Designing a minibinder against a small CPxCG-related zinc finger protein

The surface this binder covers is mostly helical, with leucine and alanine side chains lying among arginines and glutamines. It belongs to a small CPxCG-related zinc finger protein from Halobacteriales. Every structure here is a computed model of the two proteins together, and every binding outcome is a prediction drawn from such models.

Target sequence: MRCPVCNAAVVPFDVPEEYRGHLPAETEHAGLCSRCLRLHPADEGDGDFEQLGEEFPQDPDVAVPMAIAIGLLDSLALNRQNIEELLDVVIEAGVDPILTVDRLQTQGSTDPAVDLNRRMEQLQQLINANSEEEAA

Starting binder, 83 residues: NLSKEFKNLQKDFERFMRKGGKSQVEVFLDSLLDDFDEGFEDVREKAKEAKEVLKKVGDEMLEEMLSDSMEELFEKLREKMNQ

Predicted structure:
Amino acid sequence: MRCPVCNAAVVPFDVPEEYRGHLPAETEHAGLCSRCLRLHPADEGDGDFEQLGEEFPQDPDVAVPMAIAIGLLDSLALNRQNIEELLDVVIEAGVDPILTVDRLQTQGSTDPAVDLNRRMEQLQQLINANSEEEAA
Amino acid sequence: NLSKEFKNLQKDFERFMRKGGKSQVEVFLDSLLDDFDEGFEDVREKAKEAKEVLKKVGDEMLEEMLSDSMEELFEKLREKMNQ
């Protein structure tokens, strides 16, 4: 599968039922473009996460929520809660999503559609507001 | 499904207005401006207008003074997302 926007290879993956509501289209398969990091519907899910870099998570239980969250950063305000829920799974598995996003954004092989590091910073500021509310 | 995302966006805004502060509302408006760029000029204009109101109000008057501007913003956004 090729990205309809930038024509780079797309990494397809299966979307577990629990994450389908987190996607705009609620598809069984999705794919993350290996260059622009846009999320697309896909016809199959047998992709190789190594195409997103050697240091990207390879375990689908971690890689899939991480990949979906990265794609959703394109629309942070719309998807703030969904992104937060996906990243909680990644964090519980022991993977640092801030570091993962930074590695992707700084790789010479990627040309992200948005400033992912900036989007992650905005997310943290919005999460901190919610965390203070819950702690009270 | 844009309808679900729109509802979540409204819930976030209402929460930030009631329990957050001026700085969190500003980050929310900035994230909206980042989400909606080309093709959403009307939405972006309303978000910028809301930011100008935000500069003029304190935290205690935030919900009262900003609610009309935000209703206009969400109306424009709803119109564009339904097109």
């Amino acid at each position: 599968m090729r990205c309809p926007v930038c024509n780079a290879a797309v990494v397809p993956f299966d979307v577990p039922e629990e994450y389908r509501g987190h996607l705009p289209a609620e598809t069984e398969h999705a794919g993350l473009c290996s260059r622009c990091l846009r999320l697309h519907p896909a016809d199959e899910g047998d992709g190789d996460f190594e195409q997103l870099g050697e240091e990207f998570p390879q375990d689908p239980d971690v890689a899939v929520p991480m990949a979906i969250a990265i794609g959703l950063l394109d629309s942070l305000a719309l998807n703030r809660q969904n992104i937060e829920e996906l990243l909680d799974v990644v964090i519980e598995a022991g993977v640092d999503p801030i570091l993962t996003v930074d590695r992707l954004q700084t790789q010479g092989s990627t040309d992200p559609a948005v400033d992912l590091n900036r989007r992650m910073e905005q997310l943290q500021q919005l999460i901190n507001a919610n965390s203070e509310e819950e702690a009270a | 499904n844009l309808s679900k995302e729109f509802k979540n966006l409204q819930k976030d805004f209402e929460r930030f207005m009631r329990k957050g502060g001026k700085s969190q509302v500003e980050v929310f408006l900035d994230s909206l401006l980042d989400d909606f760029d080309e093709g959403f000029e009307d939405v972006r204009e309303k978000a910028k207008e809301a930011k100008e109101v935000l500069k003029k109000v304190g935290d205690e008057m935030l919900e009262e003074m900003l609610s009309d501007s935000m209703e206009e913003l969400f109306e424009k956004l709803r119109e564009k997302m339904n097109q």

At the start, the binder's first two helices make most of the contacts. Its L9, L32 and F36 cover the target's A77 and L78, while its F16 and V27 rest on the target's L126. The binder's D12, D34 and D35 form salt bridges with the target's R80, R118 and R119, respectively. Each round makes substitutions in the current lead, which begins as this design.

Round 1. Is a variant with K4V and S31H predicted to improve on the current lead? Result: no, it is a step backward. Before the change, K4 in helix 1 grazes the target's G21, and S31 in helix 2 lies lightly against the target's L76, A77, Q122 and L126. The variant has no reliable modeled pose, so its contacts cannot be read. Histidine may be too bulky for that spot, but the two substitutions cannot be separated. Neither is kept.

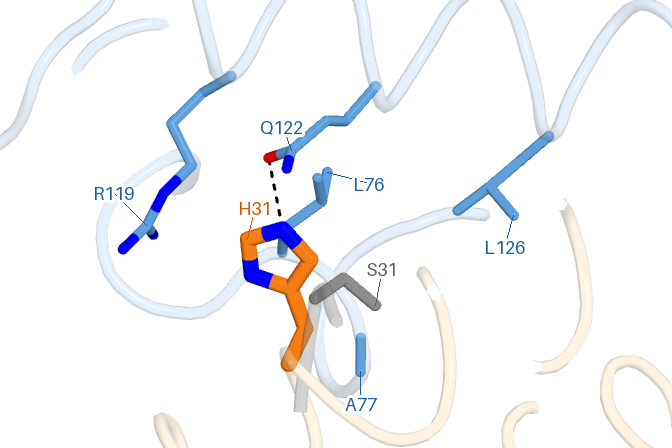
S31H with the target's L76, A77, R119, Q122 and L126; in the close-ups, the old side chain is gray, the new one orange and the target's residues blue. These views use one predicted model apiece and draw its polar contacts as dashes; only those that persist from model to model count as bonds in the text.

Round 2. Do F16Y, K19N and S31T make the binder less effective? Result: no, it is predicted to be more effective. T31 settles against the target's L76 and A77, which serine only brushed. In helix 1, Y16 keeps the contact with the target's L126 but leaves A129, and N19 gives up lysine's salt bridge to the target's E133. Threonine's extra methyl group plausibly fills a small nonpolar gap, though the credit is shared. All three enter the current lead.

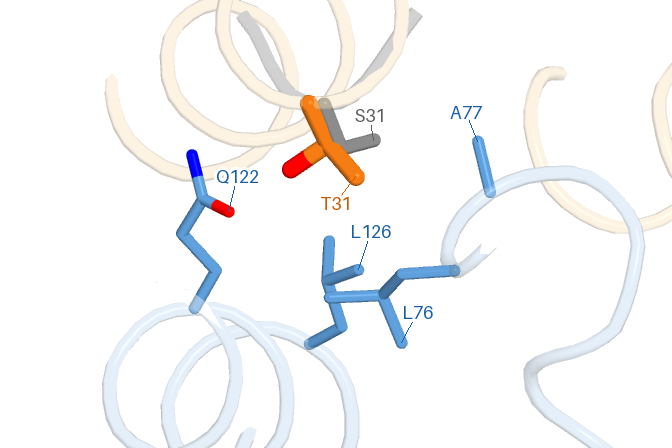
S31T with the target's L76, A77, Q122 and L126.

Round 3. Do K4R and V27E weaken binding? Result: yes, the prediction is much worse. V27, in helix 2, lies against the target's Q125 and L126, whereas neither E27 nor R4 holds a steady contact. The pose shifts, parting the binder's E5 from the target's L78 and its D34 from the target's R118. A charged carboxylate is probably a poor replacement for valine against a leucine. Both are dropped.

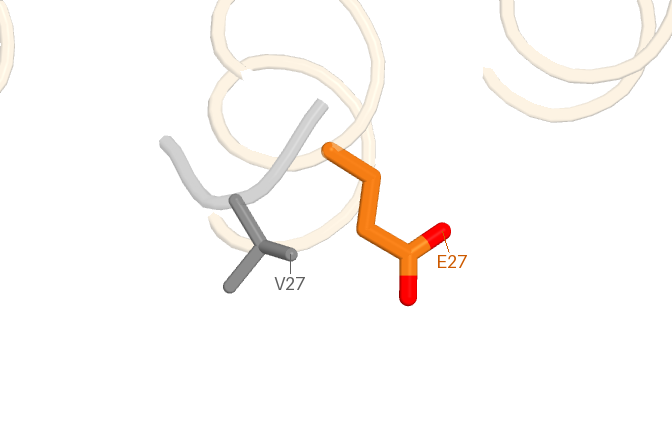
V27E, with the old binder laid onto the new pose and no target residue near enough to be drawn.

Round 4. How should we rate S23K with K48L? Result: most likely beneficial, by prediction. Position 23 in helix 2 and position 48 in helix 3 make no lasting contact with the target before or after, so the contacts do not explain the gain. Lysine and leucine both suit helices, and an effect on the binder's own fold is possible. Both join the current lead.

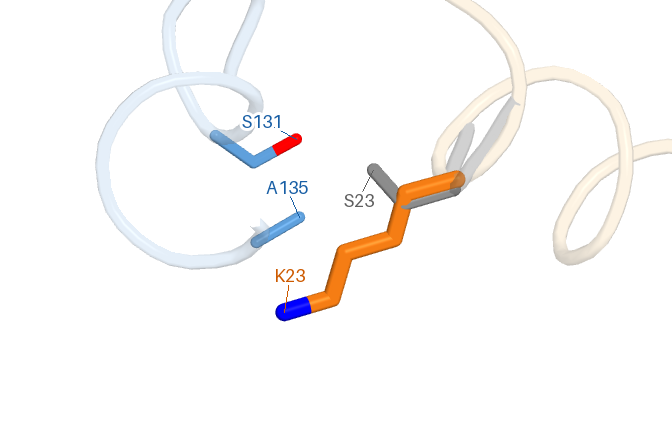
S23K with the target's S131 and A135.

Round 5. Would D12L with D30V be expected to improve on the current lead? Result: no, it is a large step backward. In helix 1, L12 still lies against the target's R80 but cannot form aspartate's salt bridge. In helix 2, position 30 remains at the fringe, near the target's Q122. The binder's Y16 gains a hydrogen bond to the target's L126 backbone, while its Q24 loses one to the target's Q125. The lost charge pair is a likely cost, although D30V may contribute. Neither is retained.

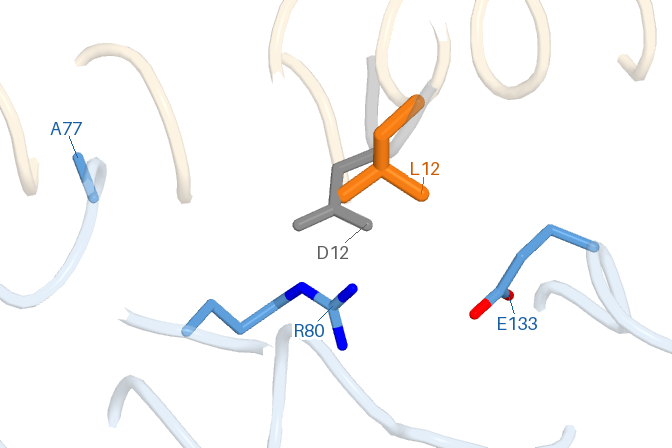
D12L with the target's A77, R80 and E133.

Round 6. Is the binder less effective with N1V, Q24A and D30E? Result: yes, it is predicted to be far less effective. At the binder's tip, valine loses N1's hydrogen bond to the backbone of the target's P24. In helix 2, Q24 hydrogen bonds to the backbone of the target's Q125 and L126, whereas alanine has no amide to offer and merely skims the target's A129. E30, like D30, hardly reaches the target's Q122. The missing hydrogen bonds may account for the decline, and the current lead stands.

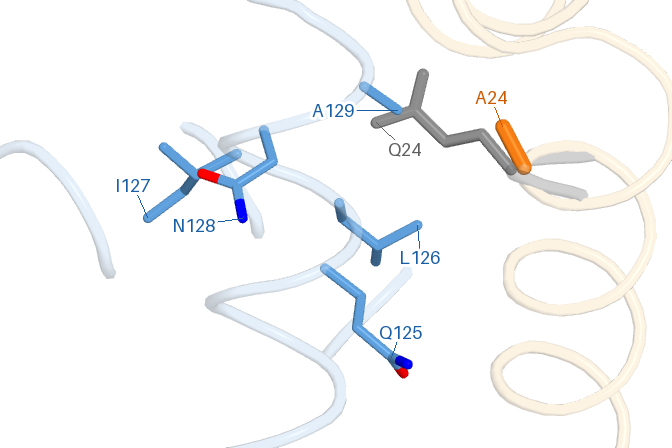
Q24A with the target's Q125, L126, I127, N128 and A129.

Round 7. Does Q24A weaken binding when paired with K4E? Result: yes, predicted binding is weaker. The same backbone hydrogen bonds vanish at position 24, and E4 loses lysine's faint contacts with the target's G21 and N82. A new hydrogen bond from the binder's Y16 to the target's N130 does not appear to compensate. The repeated loss points toward glutamine's amide, but Q24A is not tested alone, and K4 has also been replaced only in losing variants. The pair is discarded.

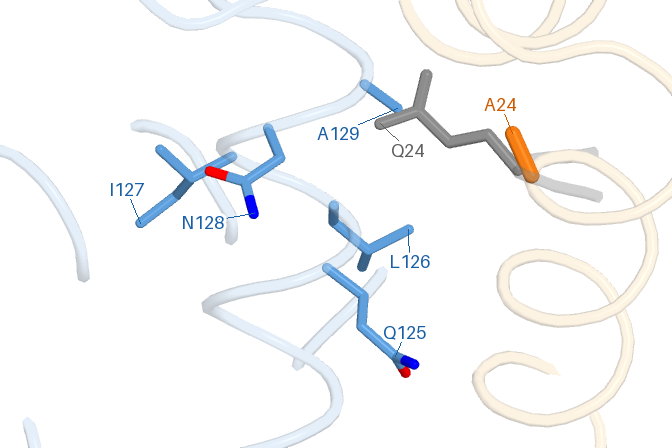
Q24A with the target's Q125, L126, I127, N128 and A129.

Round 8. What rating do F28Y and D34E earn, both in helix 2? Result: most likely neutral, in the models. E34 preserves aspartate's salt bridge to the target's R118 and its hydrogen bonds with R119 and Q122, and adds a salt bridge to R119. Y28 stays marginal, just touching the target's L126. Either acid seems able to serve these flexible arginines, and an added salt bridge need not mean a better design. The current lead is unchanged.

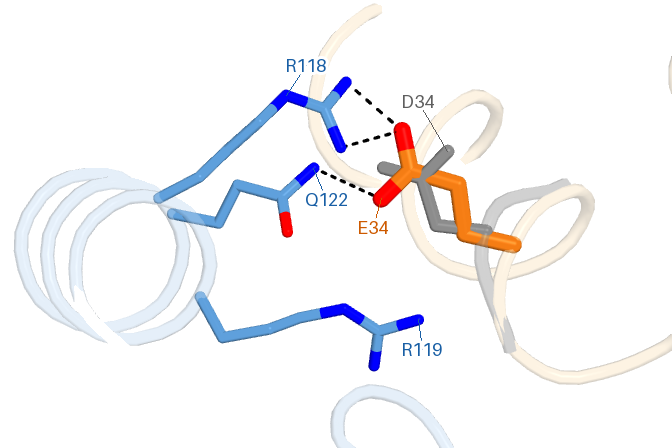
D34E with the target's R118, R119 and Q122.

Round 9. Are E5R, K23Q and F28W predicted to advance the current lead? Result: no, they set it back. In helix 1, R5 keeps glutamate's contact with the target's L78 and also reaches P24. W28 presses more fully on the target's L126 than phenylalanine does, and position 23 still has no steady partner. These added contacts do not explain the decline, and none of the three is adopted.

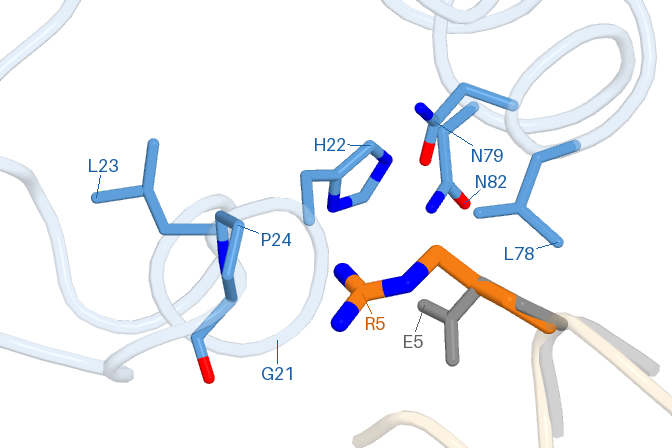
E5R with the target's G21, H22, L23, P24, L78, N79 and N82.

Round 10. Do E5S and M81L reduce the binder's effectiveness? Result: no, they are predicted to raise it. S5 stays against the target's L78 and adds a hydrogen bond to N79. The binder's N1 gains backbone-to-backbone hydrogen bonds with the target's G21 and L23. In helix 4, L81 has less contact with the target's L78 than methionine had. A small polar residue at position 5 may let the start of the binder sit closer, though L81 could also matter. Both are carried forward.

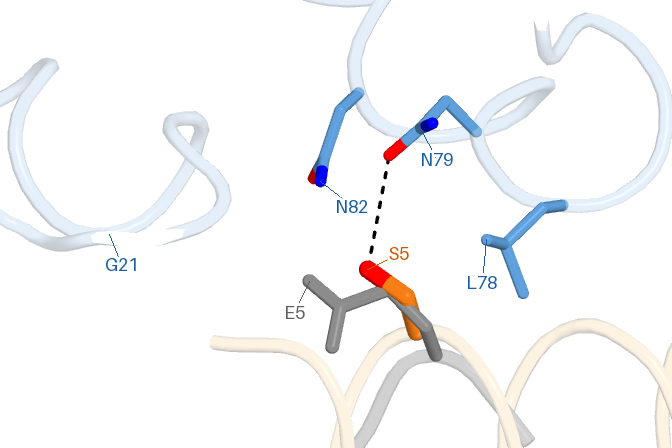
E5S with the target's G21, L78, N79 and N82.

Round 11. Is binding weakened by R15P and N19Q, both in helix 1? Result: yes, greatly, according to the prediction. R15 sits near the like charge of the target's R80, so removing it might seem helpful. Proline, however, lacks the backbone NH that a helix needs and may distort this one. P15 only brushes the target's N130, Q19 only brushes A129, and the binder's N1 loses its bond to the target's G21. Both substitutions are set aside.

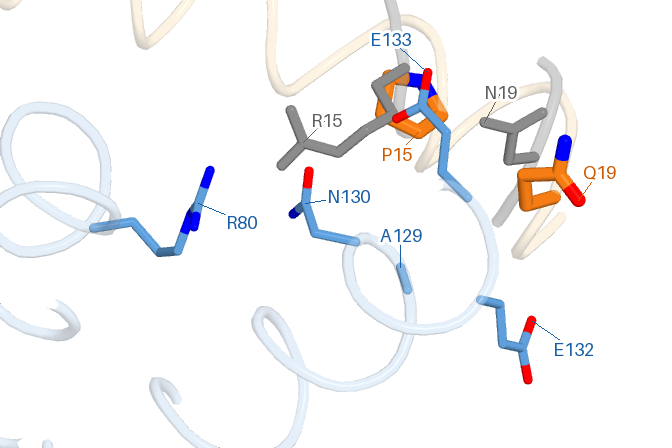
R15P and N19Q with the target's R80, A129, N130, E132 and E133.

Round 12. How do N19H and T31W rate? Result: most likely very harmful, by prediction. H19 makes fuller contact with the target's E133 than asparagine does. W31 reaches the target's Q122 and L126 and keeps A77, but leaves L76. Nearby, the binder's Q24, V27 and L32 lose contacts with the target's L126, Q125 and A77, respectively. The large ring probably wedges helix 2 away, which fits the earlier outcomes with histidine and threonine at position 31. The current lead stays.

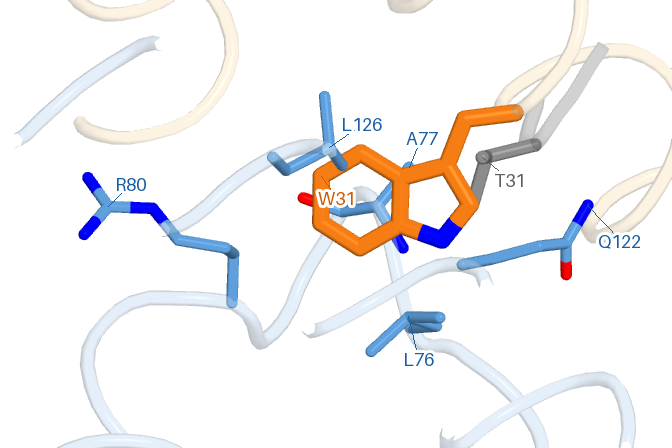
T31W with the target's L76, A77, R80, Q122 and L126.

Round 13. Should we expect V27Q, F28Y and D35E, all in helix 2, to beat the current lead? Result: no, they fall far behind. D35 hydrogen bonds to the backbone of the target's L76, A77 and L78 and pairs with R119. The longer E35 loses the L78 bond and the salt bridge. Q27 loosens valine's hold on the target's Q125 and L126, and the binder's N1 and S5 lose hydrogen bonds too. Since F28Y appeared in a neutral round, suspicion falls mainly on the other two. None is kept.

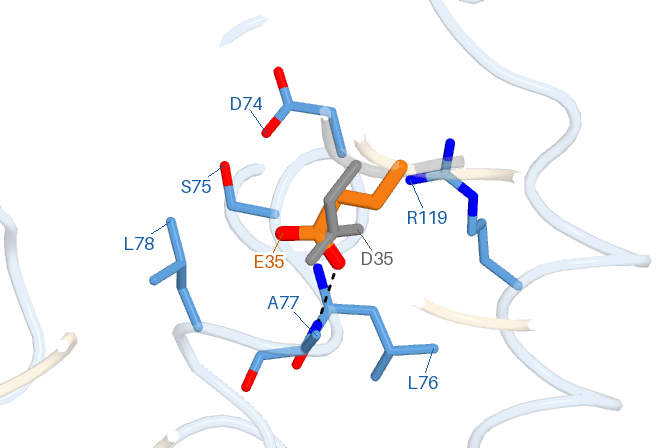
D35E with the target's D74, S75, L76, A77, L78 and R119.

Round 14. Do Q24H and L81F leave the binder less effective? Result: yes, far less so in the models. H24 lies against the target's A129 but loses glutamine's packing and backbone hydrogen bond with L126. F81, like leucine, only grazes the target's L78. The binder's N1 and S5 also lose their bonds to the target's G21, L23 and N79. Histidine is polar, but its rigid ring may not reach where glutamine does. Both are rejected.

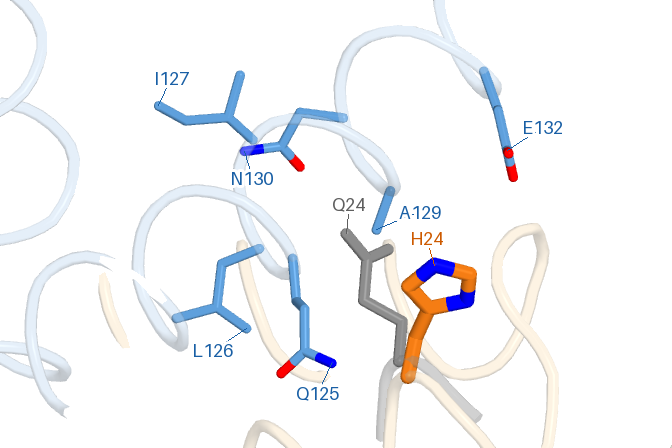
Q24H with the target's Q125, L126, I127, A129, N130 and E132.

Round 15. Do M17V and S69V weaken binding? Result: no, they are predicted to strengthen it. Position 17 in helix 1 and position 69 in helix 4 have no stable contact with the target in either design. The contacts offer no explanation, although packing within the binder may change. Both become part of the current lead.

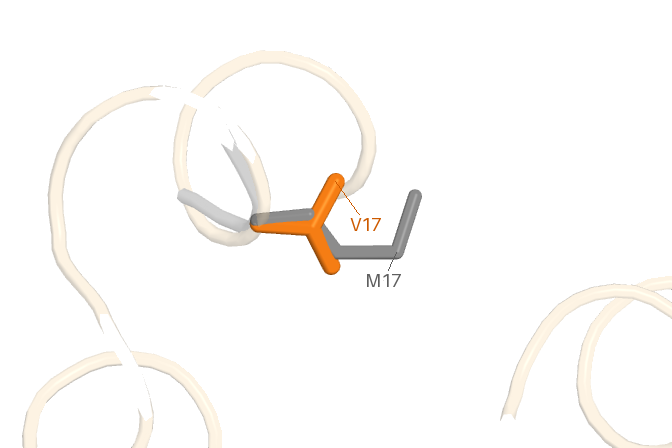
M17V, with no target residue near enough to be drawn.

Round 16. How would you rate S5M with G20V, both in helix 1? Result: most likely harmful, as modeled. M5 still meets the target's L78 but cannot make serine's hydrogen bonds to N79 and N82. V20, like glycine, stays at the edge near the target's A129. The binder's N1 loses bonds to the target's G21 and E26, and its D35 loses one to the target's L78. This again suggests that serine suits position 5 better than a long side chain. Neither substitution is taken up.

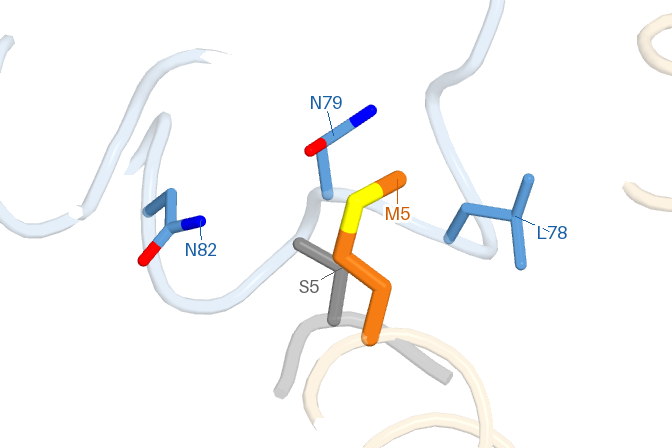
S5M with the target's L78, N79 and N82.

The best design overall comes from round 15 and carries E5S, F16Y, M17V, K19N, S23K, S31T, K48L, S69V and M81L. It is predicted to bind far better than the start, with a confidently modeled interface.

Final sequence: NLSKSFKNLQKDFERYVRNGGKKQVEVFLDTLLDDFDEGFEDVREKALEAKEVLKKVGDEMLEEMLSDVMEELFEKLREKLNQ

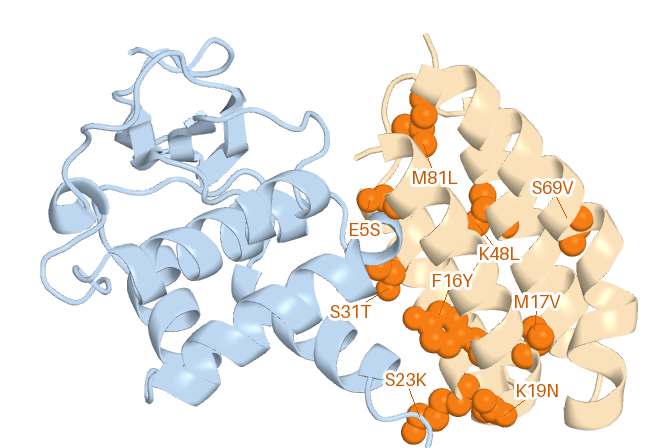
The whole final complex, with the target pale blue, the binder pale orange and the side chains that differ from the start as orange spheres.

What does this target want from a binder? Because substitutions were always tried together, each preference is an inference. The predictions favor nonpolar cover for the target's L76, A77, L78 and L126, supplied by the binder's L9, Y16, V27, F28, T31, L32 and F36, with compact side chains at 27 and 31. They favor acids facing the target's arginines: D12 for R80, either acid at 34 for R118, and the short D35 for R119 and the backbone from L76 to L78.

At the edges, the predictions favor the binder's Q24 against the backbone of the target's Q125 and L126, its S5 beside the target's N79 and N82, and its N1 along the target's G21, L23 and E26. They argue against rings at binder position 31, polar replacements at 27, long side chains at 5, proline within helix 1, and giving up these hydrogen bonds or the R80 salt bridge for nonpolar contact.